Designing a nanobody against a PqqD family protein

The site on this PqqD family protein from Sphingomonadaceae poses a problem of mixed chemistry. Hydrophobic side chains on its helices lie beside acidic ones, and a neighboring strand offers backbone groups for hydrogen bonding. A binder has to cover the greasy surface while leaving the polar groups with partners or with water.

Target sequence: MSELKLDSIVRRNPEMVSADMDGEMVMMSIEDSAYYGLNAVGSNLWEAMEEPVSVTALCDHVTRNFDIDLATCQSDVMELLTDLRERNLVQLAG

Starting nanobody (VHH) sequence: EVQLVESGGGLVQAGGSLRLSCAASGFSVSLANTYWYRQAPGKEREWVAAILIFGRTYYADSVKGRFTISRDNSKNTVYLQMNSLKPEDTAVYYCNVDLLIAPPGENDYWGQGTQVTVSS

The two are predicted to dock like this:
């Protein structure tokens, strides 16, 4: 799996079927026969990746919505995106 | 398997300090909101402190300035440092997590609790 960089563009996997259930996003991967639930933080980020977006832009989004400093944000967002990519929920785009 | 194990409780004199630990396995604490709750005998469980994904912390008014929640990702552990303890802090303290991602309906987990007793 290629390494994420701050200028990387990411997008949520369009093959996932999803529904919002009272602030919890429930998703199904037909390909992997797997179901996932995202908490409120995860659901916020899932919506932010509906269209291709840079890691930098995601960090800006997170700093505004969760009131954290940029350096901490970049590290945490990278770890989160790496986990989501391993689950095939997020892809590199463009 | 997701597991939370609290430790660090005990008997302490009023004005003293304790540090509670919530050791996690089966997930990364950096990818969860973590909460401390407490329940005194005959009372409802009450929220005490939170450390969220991305590190922001919150405290109940009754503990602000005395308690500090923190996270050590290398040890996959969340701590509650409790200073200036009062008899009214006597309770069983529970660690609770809200996982970023889990099978649907399986985002919420609780530890078994650790007893804190503050004598006057």
């Amino acid at each position: 799996m290629s390494e994420l960089k701050l200028d990387s563009i990411v997008r949520r996997n369009p093959e996932m079927v999803s529904a919002d259930m009272d602030g919890e996003m429930v998703m199904m991967s037909i390909e992997d026969s797997a179901y996932y639930g995202l908490n409120a933080v995860g659901s916020n980020l899932w919506e932010a990746m509906e269209e291709p977006v840079s890691v930098t832009a995601l960090c800006d989004h997170v700093t505004r919505n969760f009131d954290i400093d940029l350096a901490t944000c970049q590290s945490d967002v990278m770890e989160l995106l790496t986990d989501l990519r391993e689950r095939n929920l997020v892809q590199l785009a463009g | 398997e997701v597991q939370l194990v609290e430790s660090g409780g005990g008997l302490v004199q009023a004005g003293g300090s304790l540090r509670l630990s919530c050791a996690a396995s089966g997930f990364s604490v950096s990818l969860a909101n973590t909460y401390w709750y407490r329940q005194a005998p005959g009372k409802e469980r009450e929220w005490v402190a939170a450390i969220l994904i991305f590190g922001r912390t919150y405290y109940a008014d009754s503990v602000k300035g005395r308690f500090t929640i923190s996270r050590d990702n290398s040890k996959n552990t969340v701590y509650l440092q409790m200073n200036s303890l009062k008899p009214e802090d006597t309770a069983v303290y529970y660690c609770n997590v809200d996982l970023l991602i889990a099978p649907p309906g399986e985002n919420d987990y609780w530890g078994q609790g650790t007893q804190v007793t503050v004598s006057s």

All structures and outcomes here are model predictions, and none has been tested by experiment. Numbering runs sequentially along each chain and follows no antibody scheme. Each design makes one change to the running best, which at first is the starting nanobody.

The first design is p.Leu31Asp in CDR1, where the binder's leucine rests against target Leu80 and Asp83. The binder with this change is predicted to underperform the running best. It has no reliably modelled position on the target. Aspartate removes hydrophobic contact and would bring a negative charge near target Asp83, and both probably hurt.

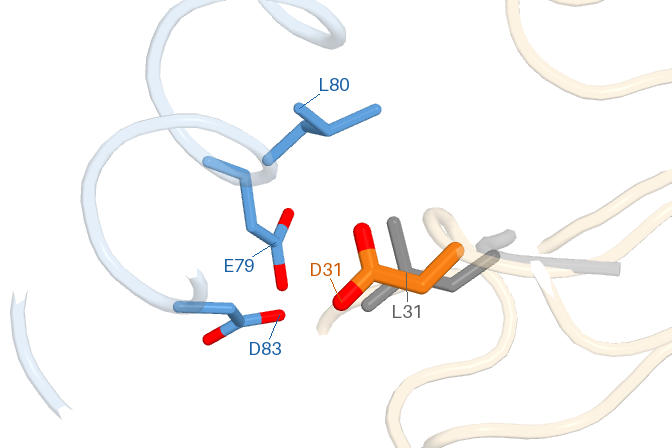
The p.Leu31Asp change near target Glu79, Leu80 and Asp83, with the old side chain gray, the new one orange and target residues blue. Only one of the repeated predictions is pictured each time, with dashes for its possible hydrogen bonds; some don't hold up in repeat predictions, and the text doesn't count them.

The change p.Phe54Gly removes a CDR2 ring that nestles among target Val41, Leu45, Val62, Phe66, Ile68, Asp76, Val77 and Leu80. With glycine here, the target is expected to find the binder a looser partner. No dependable complex emerges, probably because a largely hydrophobic pocket is left empty.

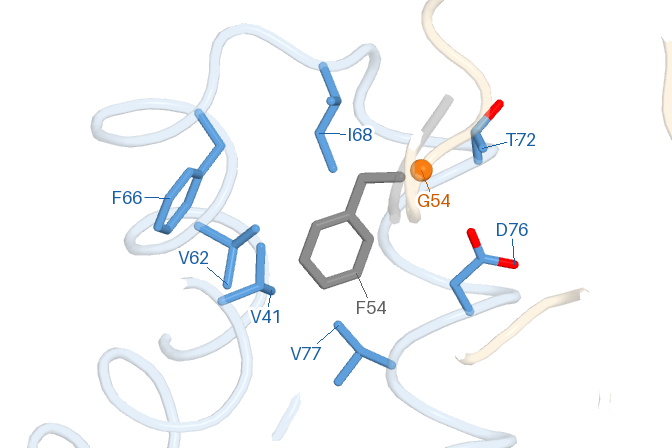
The p.Phe54Gly change among target Val41, Val62, Phe66, Ile68 and Val77.

In CDR3, p.Leu99Trp replaces a residue whose only contact is a backbone hydrogen bond to target Asn39. Upon this change, the complex is predicted to form less readily. Its arrangement becomes uncertain. Tryptophan could make the same backbone bond, so its bulk may be disturbing the loop's shape.

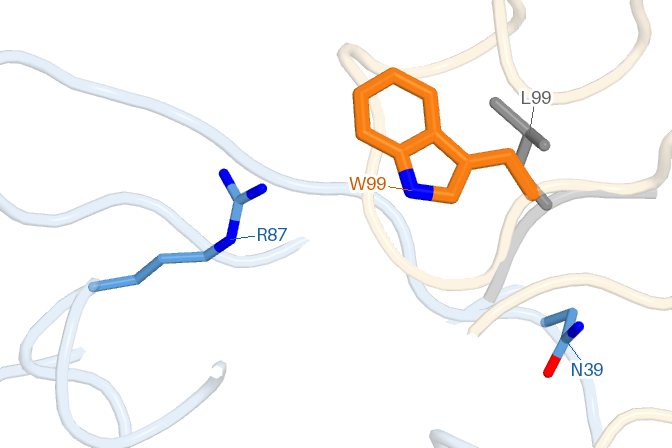
The p.Leu99Trp change with target Asn39 and Arg87.

The change p.Leu99Phe puts a smaller aromatic group on the same residue, whose backbone bonds to target Asn39. This binder is predicted to fall short of the running best. Again the docking is unresolved, which suggests that even a single ring fits less well than branched leucine.

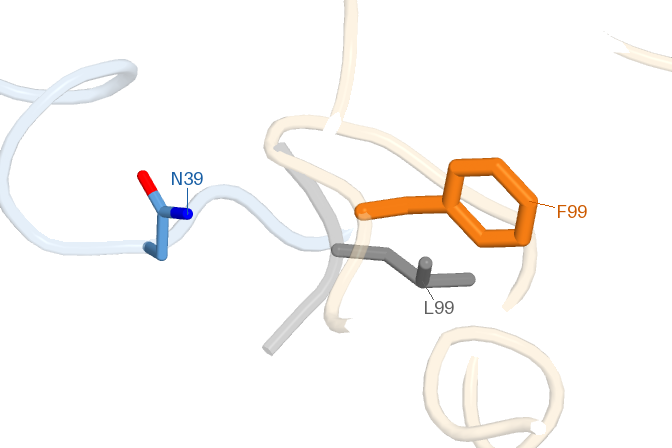
The p.Leu99Phe change with target Asn39.

Back in CDR1, p.Ser30Val gives up a hydroxyl on a residue that hydrogen-bonds to target Glu79. If valine is engineered in, the target is expected to find a tighter partner. Val30 lies against target Asp76 and Glu79, and the binder's framework Arg71 gains a salt bridge to Asp76. A surface hydrogen bond competes with water and can be worth little, so the packing and the new ion pair plausibly outweigh its loss. This design becomes the running best.

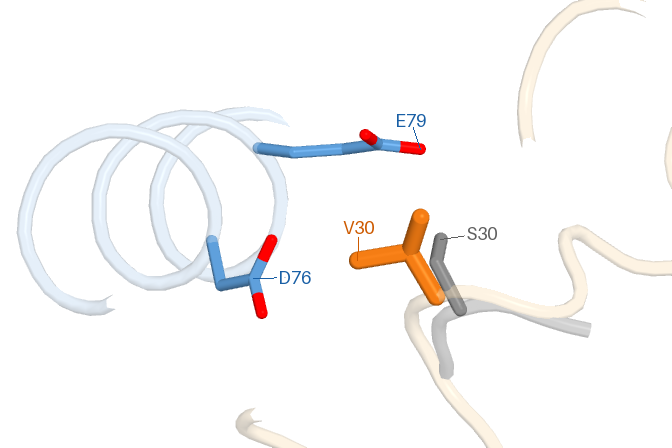
The p.Ser30Val change beside target Asp76 and Glu79.

The change p.Ile101Leu swaps isomers in CDR3, where isoleucine contacts target Tyr36, Leu38 and Arg87. With this swap, the complex is predicted to form less readily. The binder cannot be placed with confidence. Size and hydrophobicity are nearly unchanged, so shape is the likely cause: isoleucine branches nearer the backbone, which favors an extended chain and may fit this surface better.

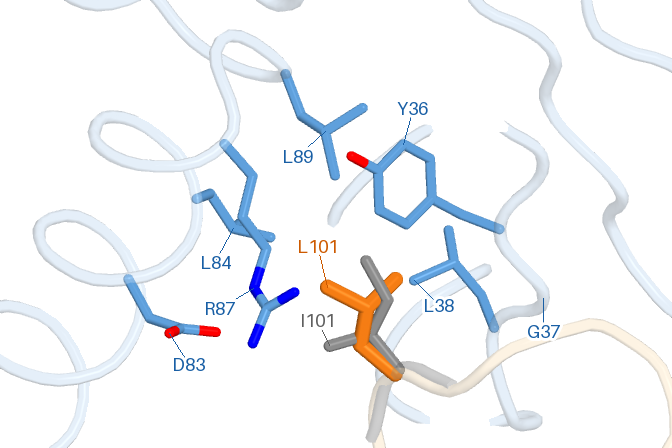
The p.Ile101Leu change near target Tyr36, Leu38 and Arg87.

Next door, p.Leu100Ala trims a binder residue that covers target Val41, Gly42 and Leu80 and pairs backbone to backbone with Asn39. The alanine variant is predicted to bind less well than the running best. No trustworthy binding mode appears. A methyl group is probably too short to cover that hydrophobic patch.

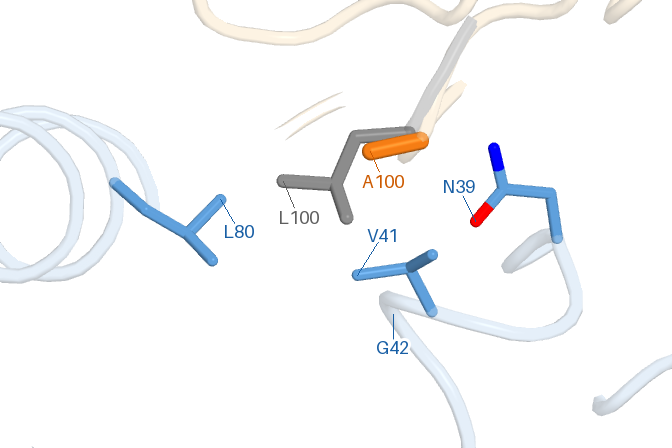
The p.Leu100Ala change with target Asn39, Val41, Gly42 and Leu80.

The change p.Val30Tyr enlarges the CDR1 side chain lying against target Asp76 and Glu79. Given tyrosine, the target is expected to find the binder a looser partner. The modelled complex is too uncertain to read contacts from. There may be room against this helix for serine or valine but not for a long aromatic group, and Val30 stays.

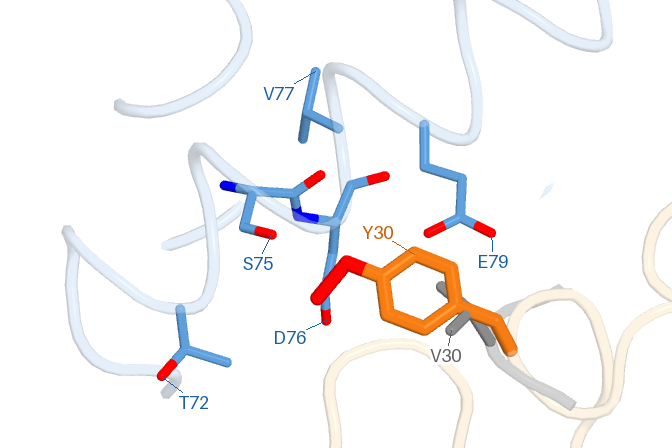
The p.Val30Tyr change near target Ser75, Asp76 and Glu79.

The change p.Phe54Trp enlarges the CDR2 ring in the pocket that includes target Leu45, Val62, Phe66 and Val77. Upon this change, the complex is predicted to form less readily. No clear binding geometry results. Since glycine also loses, the pocket seems to need filling but to have a limit that the wider indole exceeds.

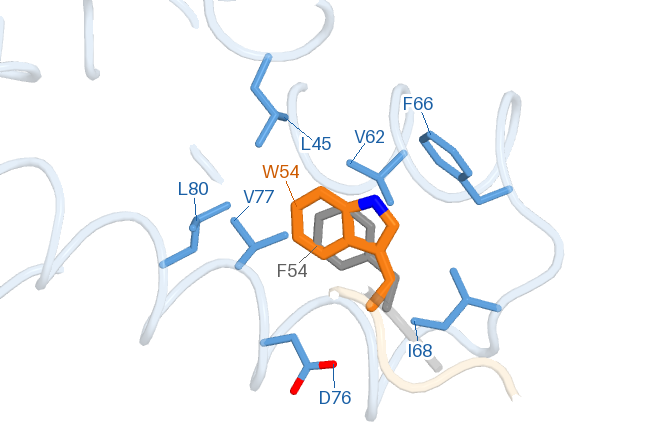
The p.Phe54Trp change among target Leu45, Val62, Phe66, Val77 and Leu80.

Late in CDR3, p.Asn107His replaces an amide that hydrogen-bonds to the backbone of target Gly37. The binder with histidine is predicted to outbind the running best. His107 hydrogen-bonds to target Glu24 and lies against Glu24, Gly37, Leu38 and Asn39, while the backbone of binder Gly105 also gains a bond to Glu24. The imidazole probably helps by offering a broad face for packing while remaining a hydrogen-bond donor. The change is carried forward alongside Val30.

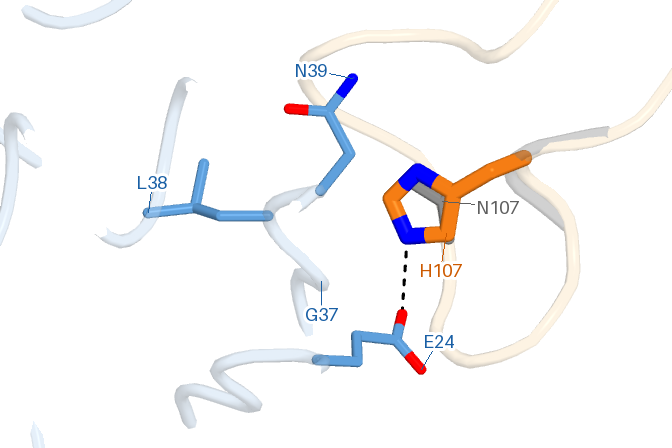
The p.Asn107His change with target Glu24, Gly37, Leu38 and Asn39.

The change p.Tyr58Gln alters a CDR2 residue that has no lasting contact with the target. With glutamine in place, the target is expected to find a tighter partner. Gln58 makes no stable contact either, so the interface does not explain the gain. The running best now carries Val30, Gln58 and His107.

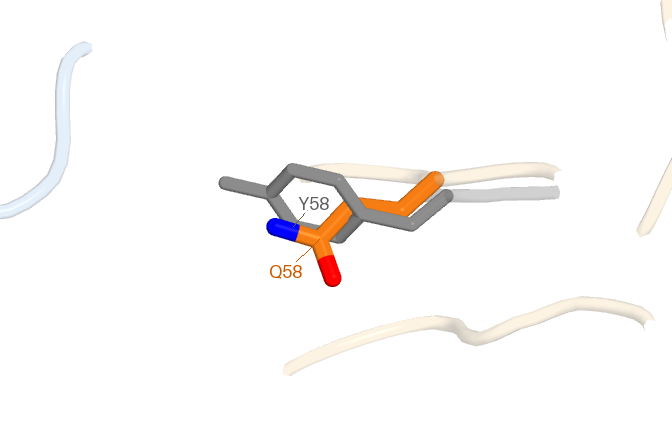
The p.Tyr58Gln change, with no target residue close enough to draw.

In CDR1, p.Ser28Arg puts a positive charge where serine hydrogen-bonds to target Glu79. Upon this change, the complex is predicted to form about as readily as before. Arg28 makes a salt bridge with Glu79, while binder Leu100 loses contact with target Val41. An exposed ion pair may add little over the hydrogen bond it replaces, or the lost packing may cancel it. Ser28 is retained.

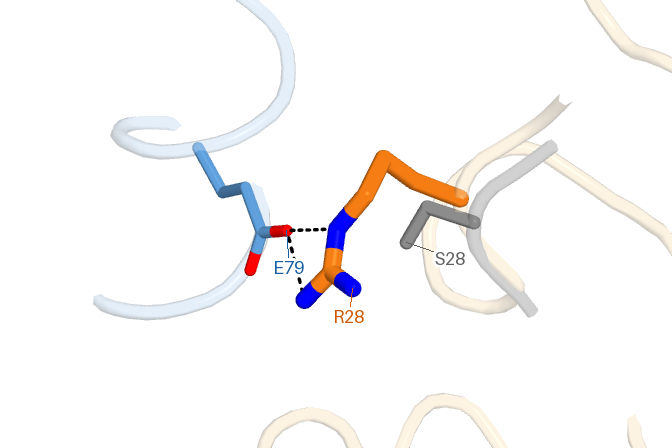
The p.Ser28Arg change beside target Glu79.

The change p.Leu100Gln places a polar group of similar size on the CDR3 residue covering target Val41, Gly42 and Leu80. This binder is predicted to underperform the running best by a wide margin. The backbone bond to target Asn39 survives, but the side-chain packing is gone. Binder Ile101 gains contact with target Leu84, yet binder Asp98, Gly105 and His107 lose interactions with target Asn39, Glu24 and Leu38, respectively. Read with the alanine result, this suggests that position 100 needs both reach and hydrophobicity, and helps seat the whole loop.

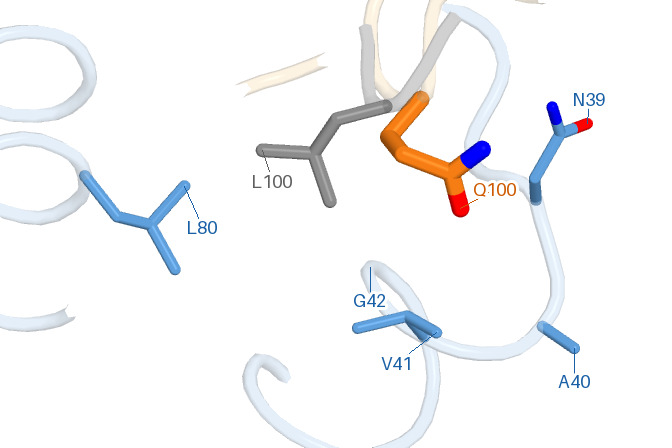
The p.Leu100Gln change with target Asn39, Val41, Gly42 and Leu80.

The change p.Leu99Gln makes the same substitution one residue earlier, where only the backbone bonds to target Asn39. With this glutamine, the target is expected to find a looser partner. The bond persists, so the contacts do not account for the loss. Bulk alone cannot explain this position, and leucine may support the binder's loop through both its shape and its hydrophobicity.

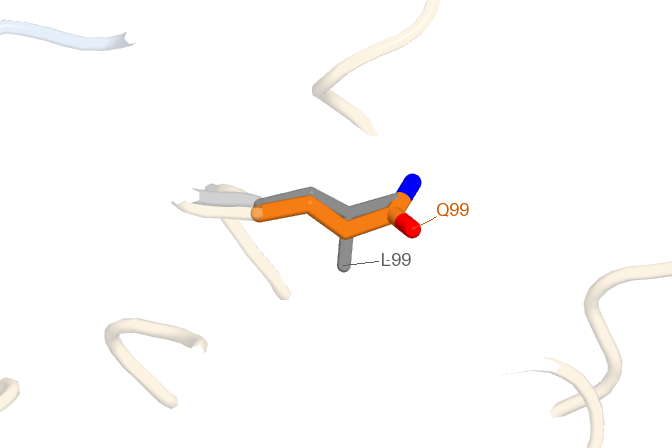
The p.Leu99Gln change, with no target residue near enough to be shown.

The change p.Ala102Val adds branching to a CDR3 residue paired backbone to backbone with target Gly37. Upon this change, the complex is predicted to form far less readily. Val102 keeps the pairing and presses against Gly37, and binder Ile101 gains target Leu84 but loses Leu38. Binder Pro104 leaves target Val26, and binder Asp98 loses a hydrogen bond to target Asn39. The extra bulk probably pushes the loop out of its close fit, costing more than the added contact brings.

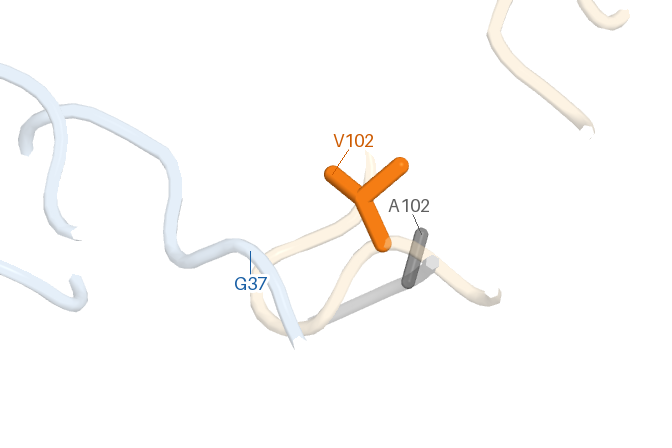
The p.Ala102Val change against target Gly37.

In CDR2, p.Arg56His shortens a side chain that formed a salt bridge with target Asp67 at the start but only grazes target Phe66 and Ile68 in the running best. The binder with histidine is predicted to trail the running best. His56 makes no persistent contact. Arginine's reach or its charge near Asp67 may still help, though such faint contacts leave the reason uncertain.

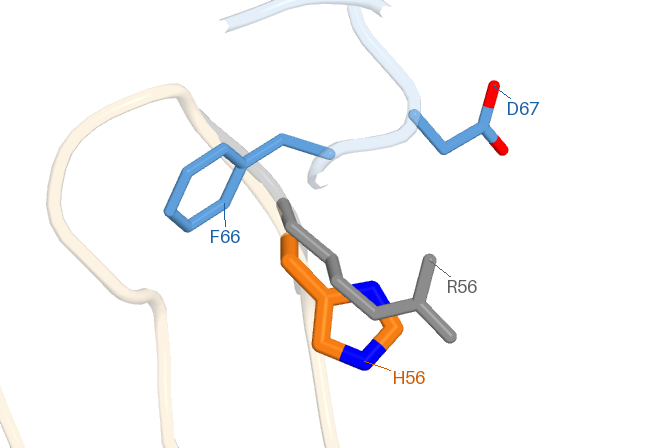
The p.Arg56His change near target Phe66 and Asp67.

The change p.Leu99Tyr brings a phenol to the CDR3 position whose backbone bonds to target Asn39. If tyrosine is built in, the target is expected to find a much looser partner. That bond remains and binder His107 gains one to the backbone of target Gly37, but binder Asp98 loses a hydrogen bond to Asn39. As with the other replacements of Leu99, an indirect effect on the loop's conformation is a plausible cause.

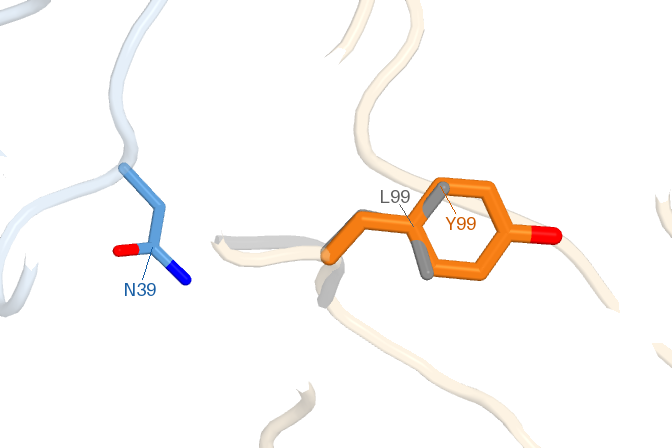
The p.Leu99Tyr change with target Asn39.

The change p.Gly105Pro stiffens CDR3 where the glycine backbone hydrogen-bonds to target Glu24. With proline, the complex is predicted to form much less readily. Pro105 has no sustained contact with the target, and binder Asp98 again loses a hydrogen bond to target Asn39. Proline has no backbone NH to donate to a carboxylate, and its ring may also forbid the turn that glycine allows.

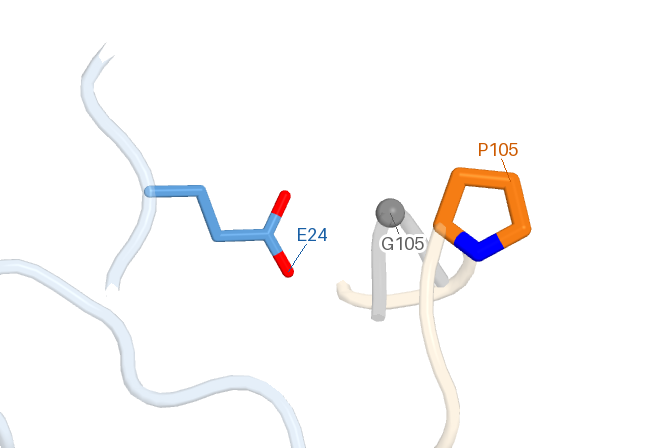
The p.Gly105Pro change near target Glu24.

In CDR2, p.Ile53Thr makes a side chain that touches target Val41 smaller and more polar. The binder with threonine is predicted to fall far behind the running best. Thr53 still touches Val41, so no lost contact explains the size of the drop. A hydroxyl may be costly to bury there, or isoleucine may help position the binder's neighboring Phe54.

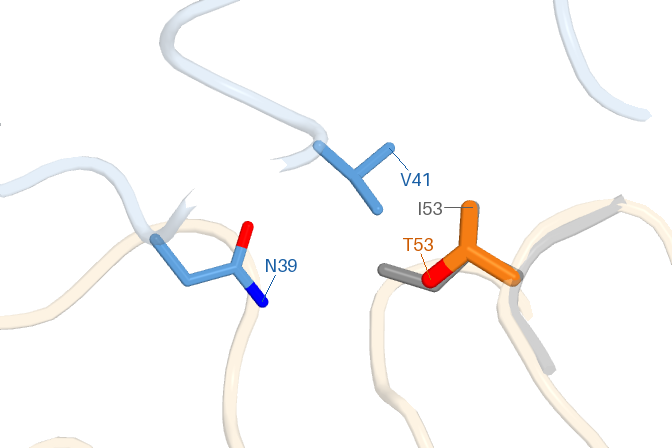
The p.Ile53Thr change near target Asn39 and Val41.

The best design overall combines p.Ser30Val, p.Tyr58Gln and p.Asn107His. It is predicted to bind far better than the starting nanobody, although its modelled interface is only moderately certain.

Final sequence: EVQLVESGGGLVQAGGSLRLSCAASGFSVVLANTYWYRQAPGKEREWVAAILIFGRTQYADSVKGRFTISRDNSKNTVYLQMNSLKPEDTAVYYCNVDLLIAPPGEHDYWGQGTQVTVSS

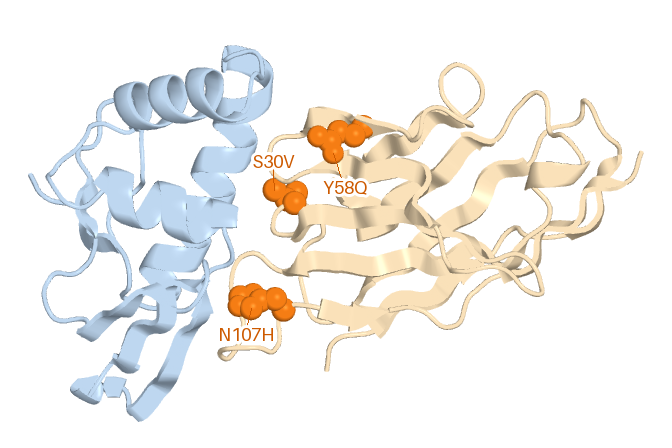
The whole final complex, with the target pale blue, the binder pale orange and the side chains that differ from the start as orange spheres.

On the target's helices, the predictions favor hydrophobic side chains of closely matched size. Binder Phe54 fills the pocket around target Leu45, Val62, Phe66 and Val77, with binder Ile53 on target Val41, Leu100 on Val41, Gly42 and Leu80, and Leu31 on Leu80 and Asp83. At the acidic rim, they favor a compact valine at binder position 30, accompanied by the salt bridge from binder Arg71 to target Asp76. Serine and arginine at position 28 serve about equally.

Along the target's strand, the predictions favor a CDR3 that keeps its backbone bonds to target Gly37 and Asn39. That loop does best with leucine at 99, isoleucine at 101, a small alanine at 102, and Gly105 and His107 bonding to target Glu24. Binder Asp98 and Pro104 add contacts but were never varied. Gln58 and Arg56 are also preferred, for less evident reasons.

The changes to avoid, on these predictions, are an acid at 31, polar groups at 53, 99 or 100, truncation at 54 or 100, added bulk at 30, 54, 99 or 102, shifted branching at 101, and proline at 105.